Substitutions in a minibinder directed at AlpA

An arginine-rich surface poses a mixed chemical problem: each arginine ends in a charged, well-hydrated group but also offers a long flank for packing. The site on the prophage CP4-57 regulatory protein (AlpA) of Bradyrhizobium presented several arginines, interspersed with serines, acidic residues and a few nonpolar side chains. The binder was a helical miniprotein of 87 residues.

Target sequence: MKSAKFLGFSELRGRGIPLGRRQLDRLEAAGKFPRRVHISERRVGWVAEEIEAHVADKVANRCARIGST

Starting design: SPPMRLGDLWSELGRIEDESGASMSAEERRLFRQMNRTVERMEQTYEQIDELKAAGERGAELRRLERRARRLERRFRRLRREFRRRQ

Structure prediction before any mutation:
Amino acid sequence: MKSAKFLGFSELRGRGIPLGRRQLDRLEAAGKFPRRVHISERRVGWVAEEIEAHVADKVANRCARIGST
Amino acid sequence: SPPMRLGDLWSELGRIEDESGASMSAEERRLFRQMNRTVERMEQTYEQIDELKAAGERGAELRRLERRARRLERRFRRLRREFRRRQ
Repeated sequence: MKSAKFLGFSELRGRGIPLGRRQLDRLEAAGKFPRRVHISERRVGWVAEEIEAHVADKVANRCARIGST
Repeated sequence: SPPMRLGDLWSELGRIEDESGASMSAEERRLFRQMNRTVERMEQTYEQIDELKAAGERGAELRRLERRARRLERRFRRLRREFRRRQ
């Protein structure tokens, strides 16, 4: 069964994740973004399924925050 | 010299933005943008290399991509040296 297993930085932008590199570093360090993994000797990136779940969670949170302070 | 790891380059770019982002001159910002674009191109090139290798392809296309990756690494080193000279 074939699915996109890993995403790099440029692929995050194609998935609607407009975060800069500094923001990604900070969010990962704070435990608020999926952890980076080594894809190969030269590449790091993210598990695609984890990114999809993260995006879905952010969309849900945006909808849920309409009355918050 | 050992090959460049994209993770190290991404981290370096993040440190530069933290340390210099608010104080970059126009020339420094232009060079920094070129550095970022070069690393993005390297990422795309290594992705293509990894896909060819995973498919078992070892021909001229793989060698072409490997040459492109080396050119991008040299370009990044030049841009980084120029950026650091201006700080």

All structures and binding outcomes below were predictions, with no experimental measurements behind them. Each round was built on the running best and compared with it. Target residues are labelled as such, and all others belong to the binder.

Round 1. R5D+E40Q changed loop residue R5, which grazed target E41 and R42, and helix 2 residue E40, which grazed target R13. There was reason to expect that the pair made binding neither appreciably stronger nor weaker, and the starting design was retained. D5 hydrogen-bonded to target H38, while Q40 had no stable partner. L6 lost its packing on target R43, and E43 lost hydrogen bonds to target F9 and S10, so gains and losses may have cancelled.

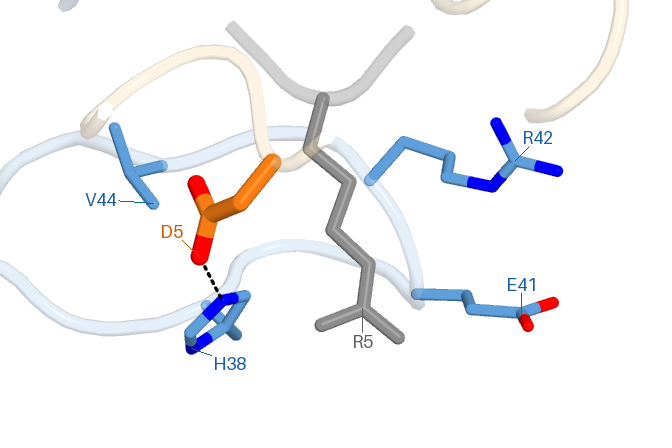
R5D near target H38, E41 and R42, with the old side chain in gray, the new one in orange and target residues in blue. Throughout, dashed lines are the polar contacts of just the one model drawn; only those that persist from model to model count as bonds in the text.

Round 2. E47D shortened a helix 2 glutamate that rested against target R43, near the like charge of target E11. The variant was expected to bind less avidly than the running best and was set aside. It could not be placed reliably on the target. Aspartate may have been too short to preserve the packing, while keeping the same charge.

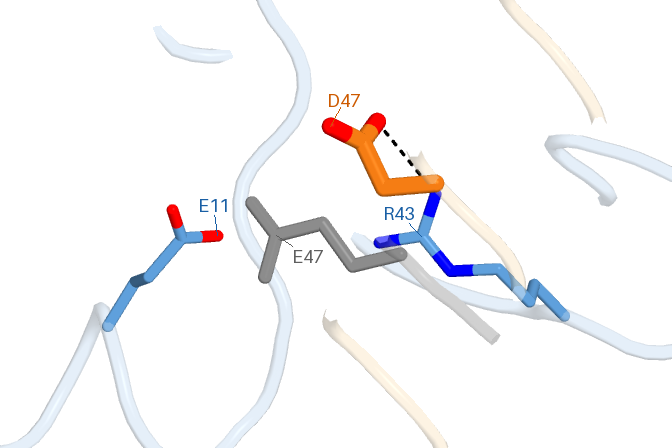
E47D beside target E11 and R43.

Round 3. L6E+G14E+Y46K introduced three charges. In helix 1, L6 shared a backbone hydrogen bond with target R42 and lay against target R43, while G14 brushed target R22. In helix 2, Y46 hydrogen-bonded to target R42 and packed against target R42 and R43. Predicted affinity went down, and the variant was dropped. No dependable complex emerged. Lost leucine or tyrosine packing was a plausible cause, although no substitution was isolated.

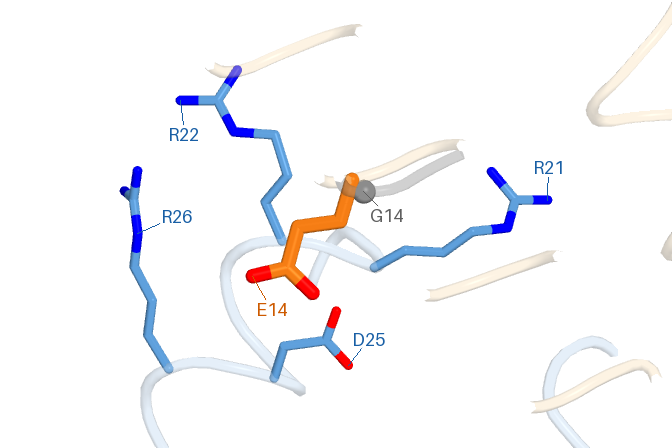
G14E, overlaid on the earlier design's pose, near target R21, R22, D25 and R26.

Round 4. E17D+E43D+E73K altered a glutamate in each helix. E17 lightly touched target R22; E43 lay against target G8 and hydrogen-bonded to the target F9 and S10 backbone and the target S10 side chain; E73 formed a salt bridge with target R42. The complex was predicted to form less readily, so the running best stood. The binding geometry was uncertain. Shortening E43 could have broken its hydrogen bonds, and K73 could have repelled the target arginine.

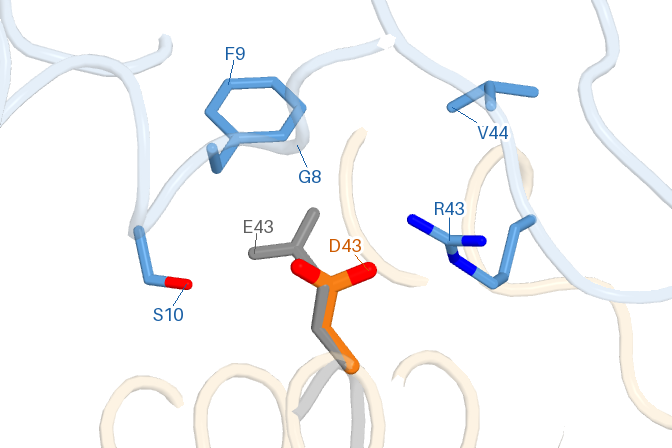
E43D, overlaid on the earlier design's pose, near target G8, F9 and S10.

Round 5. P3D+D18E+Y46N changed loop residue P3, which rested on target R42; helix 1 residue D18, which paired with target R22 and R26; and Y46, which lay across target R42 and R43. With these substitutions, the binder was modelled as binding more loosely, and they were not kept. The new contacts could not be assigned. Removal of the tyrosine ring may have been costly, but the three effects were inseparable.

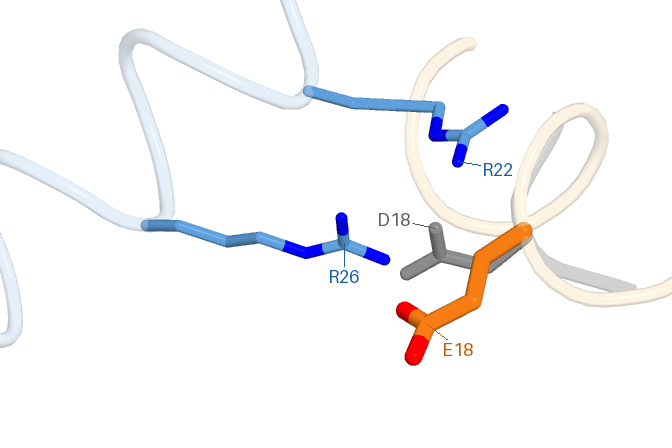
D18E, overlaid on the earlier design's pose, beside target R22 and R26.

Round 6. G7Q+W10Y changed two helix 1 positions. G7 had only marginal contact with target R42 and V44, and W10 lay against target F9 and R21. Per the model, the pair probably enhanced recognition greatly, and the variant became the running best. Q7 hydrogen-bonded to target R36 and rested on target V44, while Y10 contacted target F9, R21 and V44. Glutamine may have filled empty space, and the smaller ring may have fitted the nonpolar patch better, but neither could be credited alone. Elsewhere, target R42 exchanged its salt bridge with E73 for one with E66, lost its hydrogen bond to Y46 and came near the like charge of K53. D18 lost its bridge to target R26.

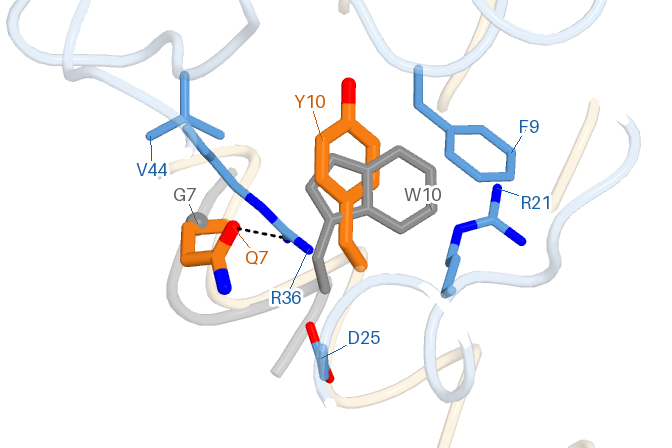
G7Q+W10Y among target F9, R21, R36 and V44.

Round 7. Y10R replaced the ring that lay against target F9, R21 and V44. There was reason to expect that it made binding much weaker, and Y10 was retained. No reliable bound arrangement was found. Arginine presumably gave up aromatic packing and brought a positive charge near target R21.

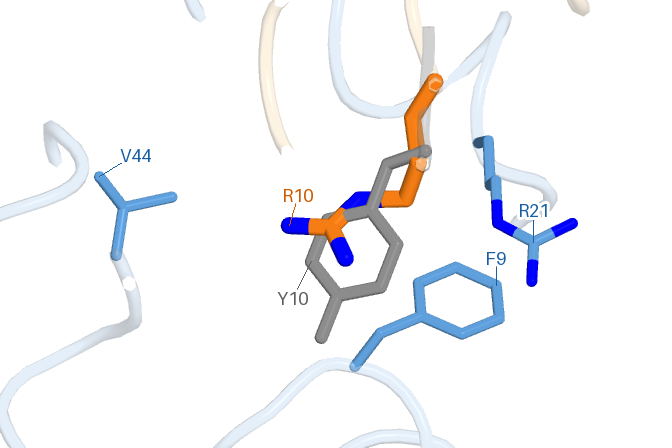
Y10R beside target F9, R21 and V44.

Round 8. E47D+Q48M changed neighbours in helix 2: E47, which leaned on target R43 near target E11, and Q48, which had no lasting target contact. The variant was expected to bind far less avidly than the running best and was discarded. Its placement was unresolved. Because E47D alone had been unfavorable in round 2, the shorter acid was the likelier cause, although Q48M could have contributed.

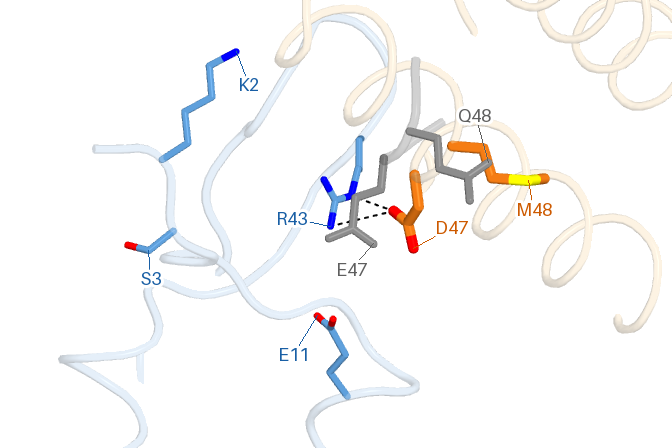
E47D+Q48M near target K2, S3, E11 and R43.

Round 9. Q7M+E40R replaced Q7, which engaged target R36 and V44, and E40, which by then formed a salt bridge with target R13. Predicted affinity fell sharply, and the running best was unchanged. The model gave no trustworthy contacts. Methionine probably could not reproduce the glutamine hydrogen bond, and the charge reversal may have turned attraction to target R13 into repulsion.

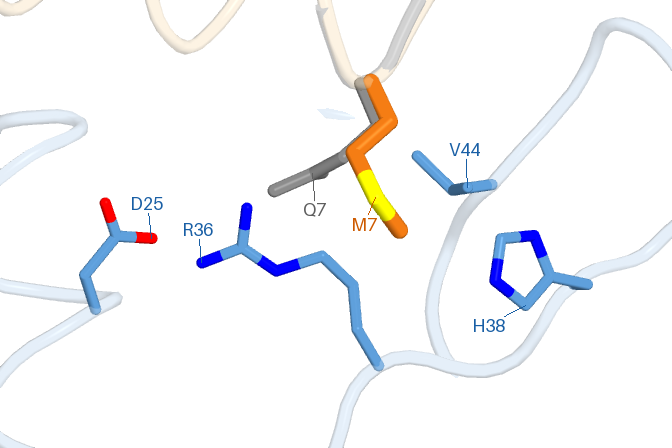
Q7M near target R36, H38 and V44.

Round 10. L13M+E43I+E66L affected all three helices. L13 rested on target R21, E43 lay against target G8 and hydrogen-bonded to target F9 and S10, and E66 paired with target R42. The complex was predicted to form much less readily, and the variant was dropped. Its orientation on the target was uncertain. Nonpolar side chains at 43 and 66 could not make the glutamates' polar contacts, which may have explained the decline.

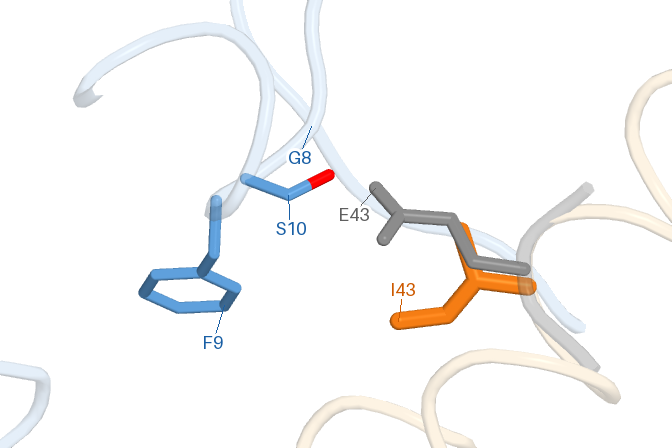
E43I beside target G8, F9 and S10.

Round 11. D18E lengthened the helix 1 acid that packed against target R22 and formed a salt bridge with it. Once it was introduced, the binder was modelled as binding more tightly, and the substitution was carried forward. E18 kept those contacts and also bridged to target R26, probably through its greater reach. E40 meanwhile left target R13 and settled against target S10. The result suggested that the loss in round 5 came from the accompanying substitutions or the different background.

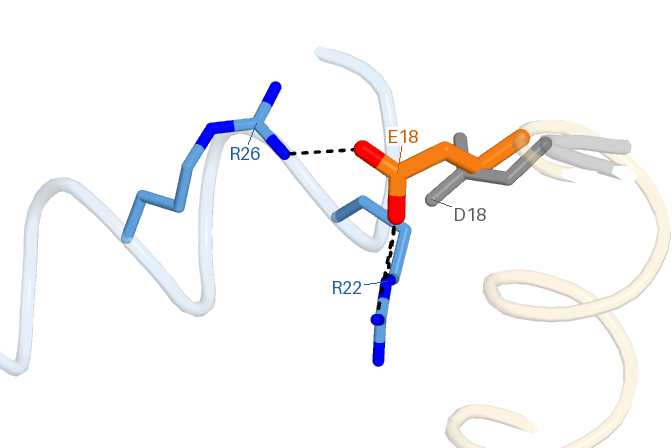
D18E beside target R22 and R26.

Round 12. S11D+Q48R+K53E changed S11 in helix 1 and Q48 in helix 2, neither in steady contact with the target, and K53 in helix 2, which lay near the like charge of target R42. Per the model, the set probably enhanced recognition, and all three were kept. R48 and E53 had no persistent partners, and D11 sat near the like charge of target D25. Y10 gained a hydrogen bond to the target F9 backbone, while E18 lost its bridge to target R26. Relief of repulsion at 53 may have helped, but the contacts did not clearly explain the gain.

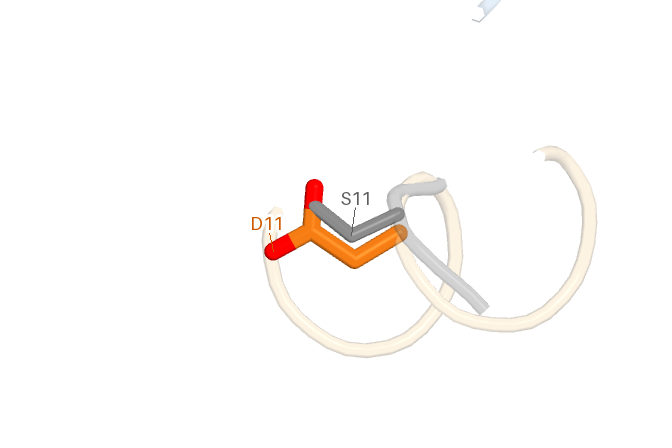
S11D, with no target residue close enough to be drawn.

Round 13. R5F+Q7W placed aromatic rings at R5, which skimmed target E41 and R42, and Q7, which hydrogen-bonded to target R36 and touched target V44. There was reason to expect far weaker binding, and the pair was rejected. F5 packed against target E41 and R42, W7 against target R36, H38 and V44, and E43 gained contacts with target G8 and F9. These additions did not account for the result. Loss of the Q7 hydrogen bond, or the cost of covering charged groups with rings, may have outweighed them.

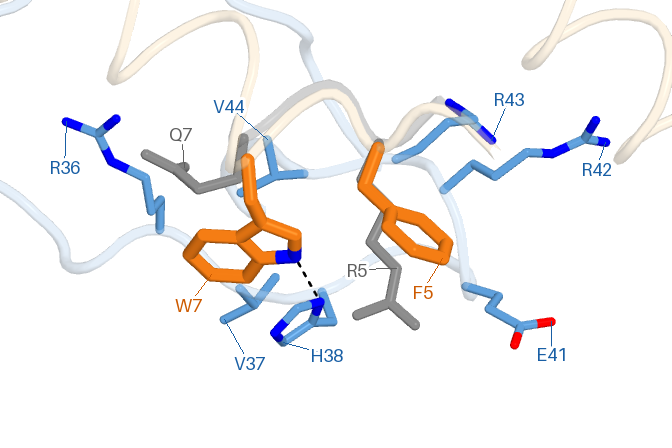
R5F+Q7W near target R36, H38, E41, R42 and V44.

Round 14. R5V+D50N removed the charges of R5, at the fringe of target E41 and R42, and D50 in helix 2, which hydrogen-bonded to target S40 and paired with target R43. The variant was expected to bind much less avidly than the running best and was not kept. No convincing complex was obtained. Neutral asparagine could not maintain the salt bridge, a plausible cause that was not separated from R5V.

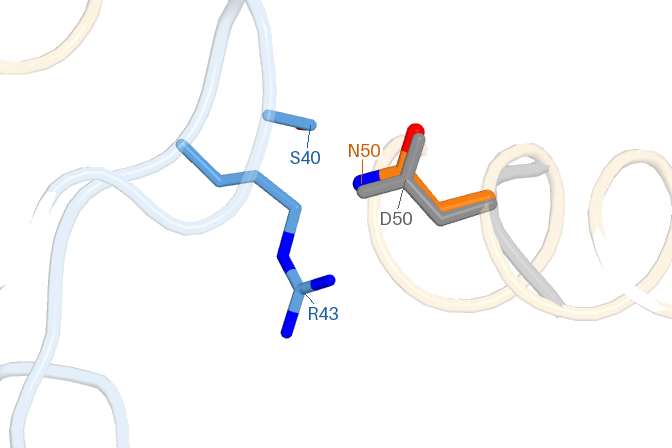
D50N, overlaid on the earlier design's pose, beside target S40 and R43.

Round 15. Q7K+Y10L replaced Q7, the partner of target R36 and V44, and Y10, which hydrogen-bonded to the target F9 backbone and lay against target F9, R21 and V44. Predicted affinity dropped steeply, and the running best stood. The new contacts remained undefined. Lysine may have repelled target R36, and leucine offered neither the ring nor the hydroxyl of tyrosine.

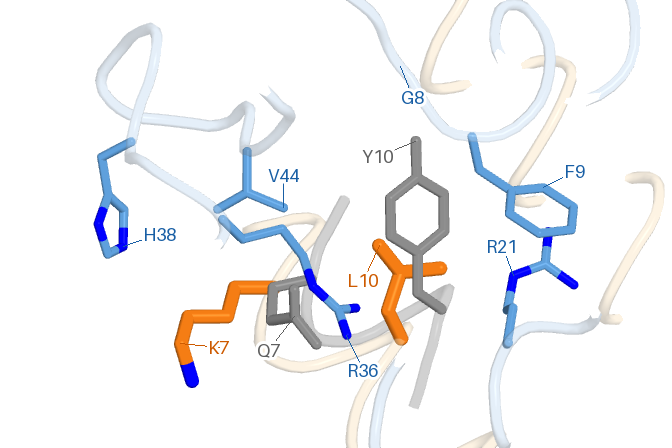
Q7K+Y10L among target F9, R21, R36 and V44.

Round 16. R15P+I49D changed R15 in helix 1, close to the like charge of target R22, and I49 in helix 2, which just reached target R42. The complex was predicted to form more readily, and both substitutions were adopted. P15 rested against target R22, and D49 formed a salt bridge with target R42. E17 gained a hydrogen bond to the target R21 backbone, E18 switched its bridge from target R22 to R26, and E43 gained packing on target G8. Better charge matching, at either position, may have outweighed the usual cost of proline in a helix.

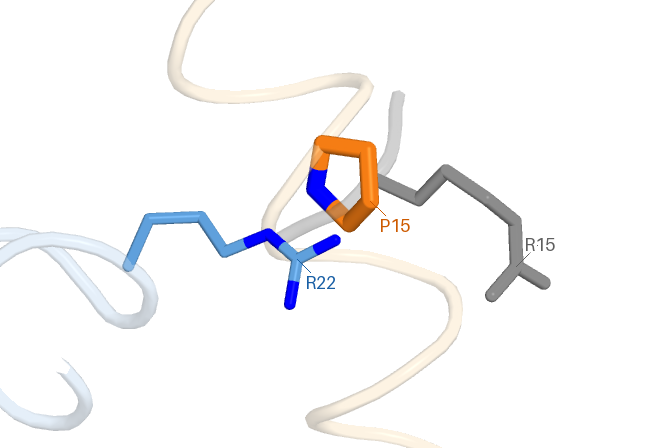
R15P beside target R22.

Round 17. E17D+D50E shortened one acid and lengthened another. E17 held target R21 through a salt bridge and a hydrogen bond to its backbone, and D50 engaged target S40 and R43. With this pair, the binder was modelled as binding far more loosely, and it was set aside. D17 had no steady contact, whereas E50 kept its partners and added a bridge to target R42. Among other shifts, R70 approached the like charge of target R42, R5 lost its bridge to target E41, Y10 its hydrogen bond to target F9, and L13 its packing on target R21. This pointed to lost reach at 17, without excluding displacement by the longer E50.

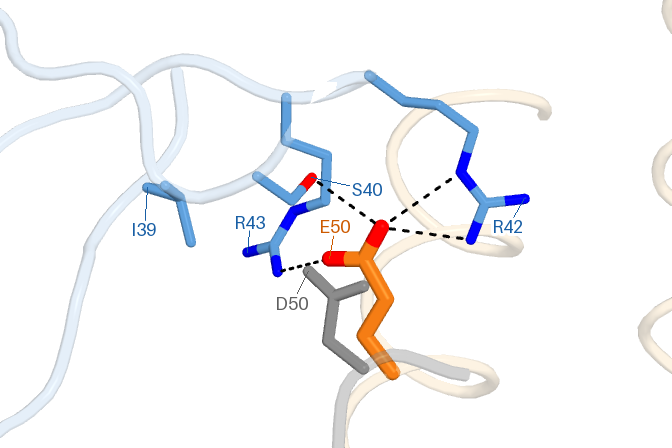
D50E near target I39, S40, R42 and R43.

Round 18. Y46K replaced the helix 2 ring that lay against target R42 and R43. Per the model, it probably impaired recognition severely, and Y46 was retained. The variant had no well-defined position on the target. Lysine presumably removed a flat packing surface and set a positive charge beside the target arginines.

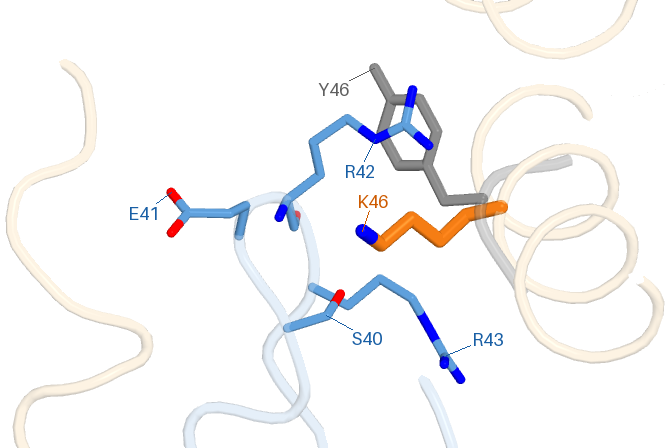
Y46K, overlaid on the earlier design's pose, near target S40, E41, R42 and R43.

The best design overall came from round 16 and carried G7Q+W10Y+S11D+R15P+D18E+Q48R+I49D+K53E. It was predicted to bind far better than the starting design, and its interface was modelled with confidence.

Final design: SPPMRLQDLYDELGPIEEESGASMSAEERRLFRQMNRTVERMEQTYERDDELEAAGERGAELRRLERRARRLERRFRRLRREFRRRQ

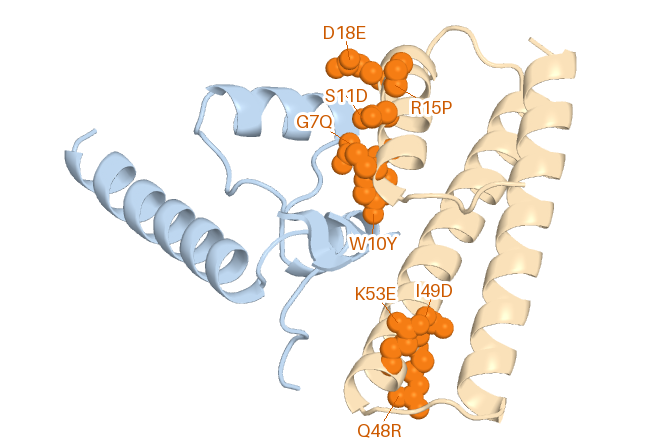
The final complex, with the target in pale blue, the binder in pale orange and side chains that differ from the start as orange spheres.

The predictions favored a binder that met the target's arginines with aromatic rings and acids of suitable length. On helix 1, they favored glutamine at 7 for target R36 and V44, tyrosine at 10 for target F9, R21 and V44, and glutamates at 17 and 18 for target R21, R22 and R26. L6 and L13 supplied further packing. On helix 2, they favored glutamate at 43 for target G8 and S10, tyrosine at 46 and glutamate at 47 against target R43, and aspartates at 49 and 50 for target R42 and R43. Single substitutions supported the preferences at 10, 18, 46 and 47; the rest were inferred from contacts and combined changes.

The predictions disfavored positive charges in place of either tyrosine and a shorter acid at 47. Variants that replaced Q7, or shortened or neutralized the acids at 17, 43 or 50, also fared poorly. Neither extra negative charge nor extra packing was sufficient: the favored side chains appeared to match their partners in reach and hydrogen bonding as well as in charge.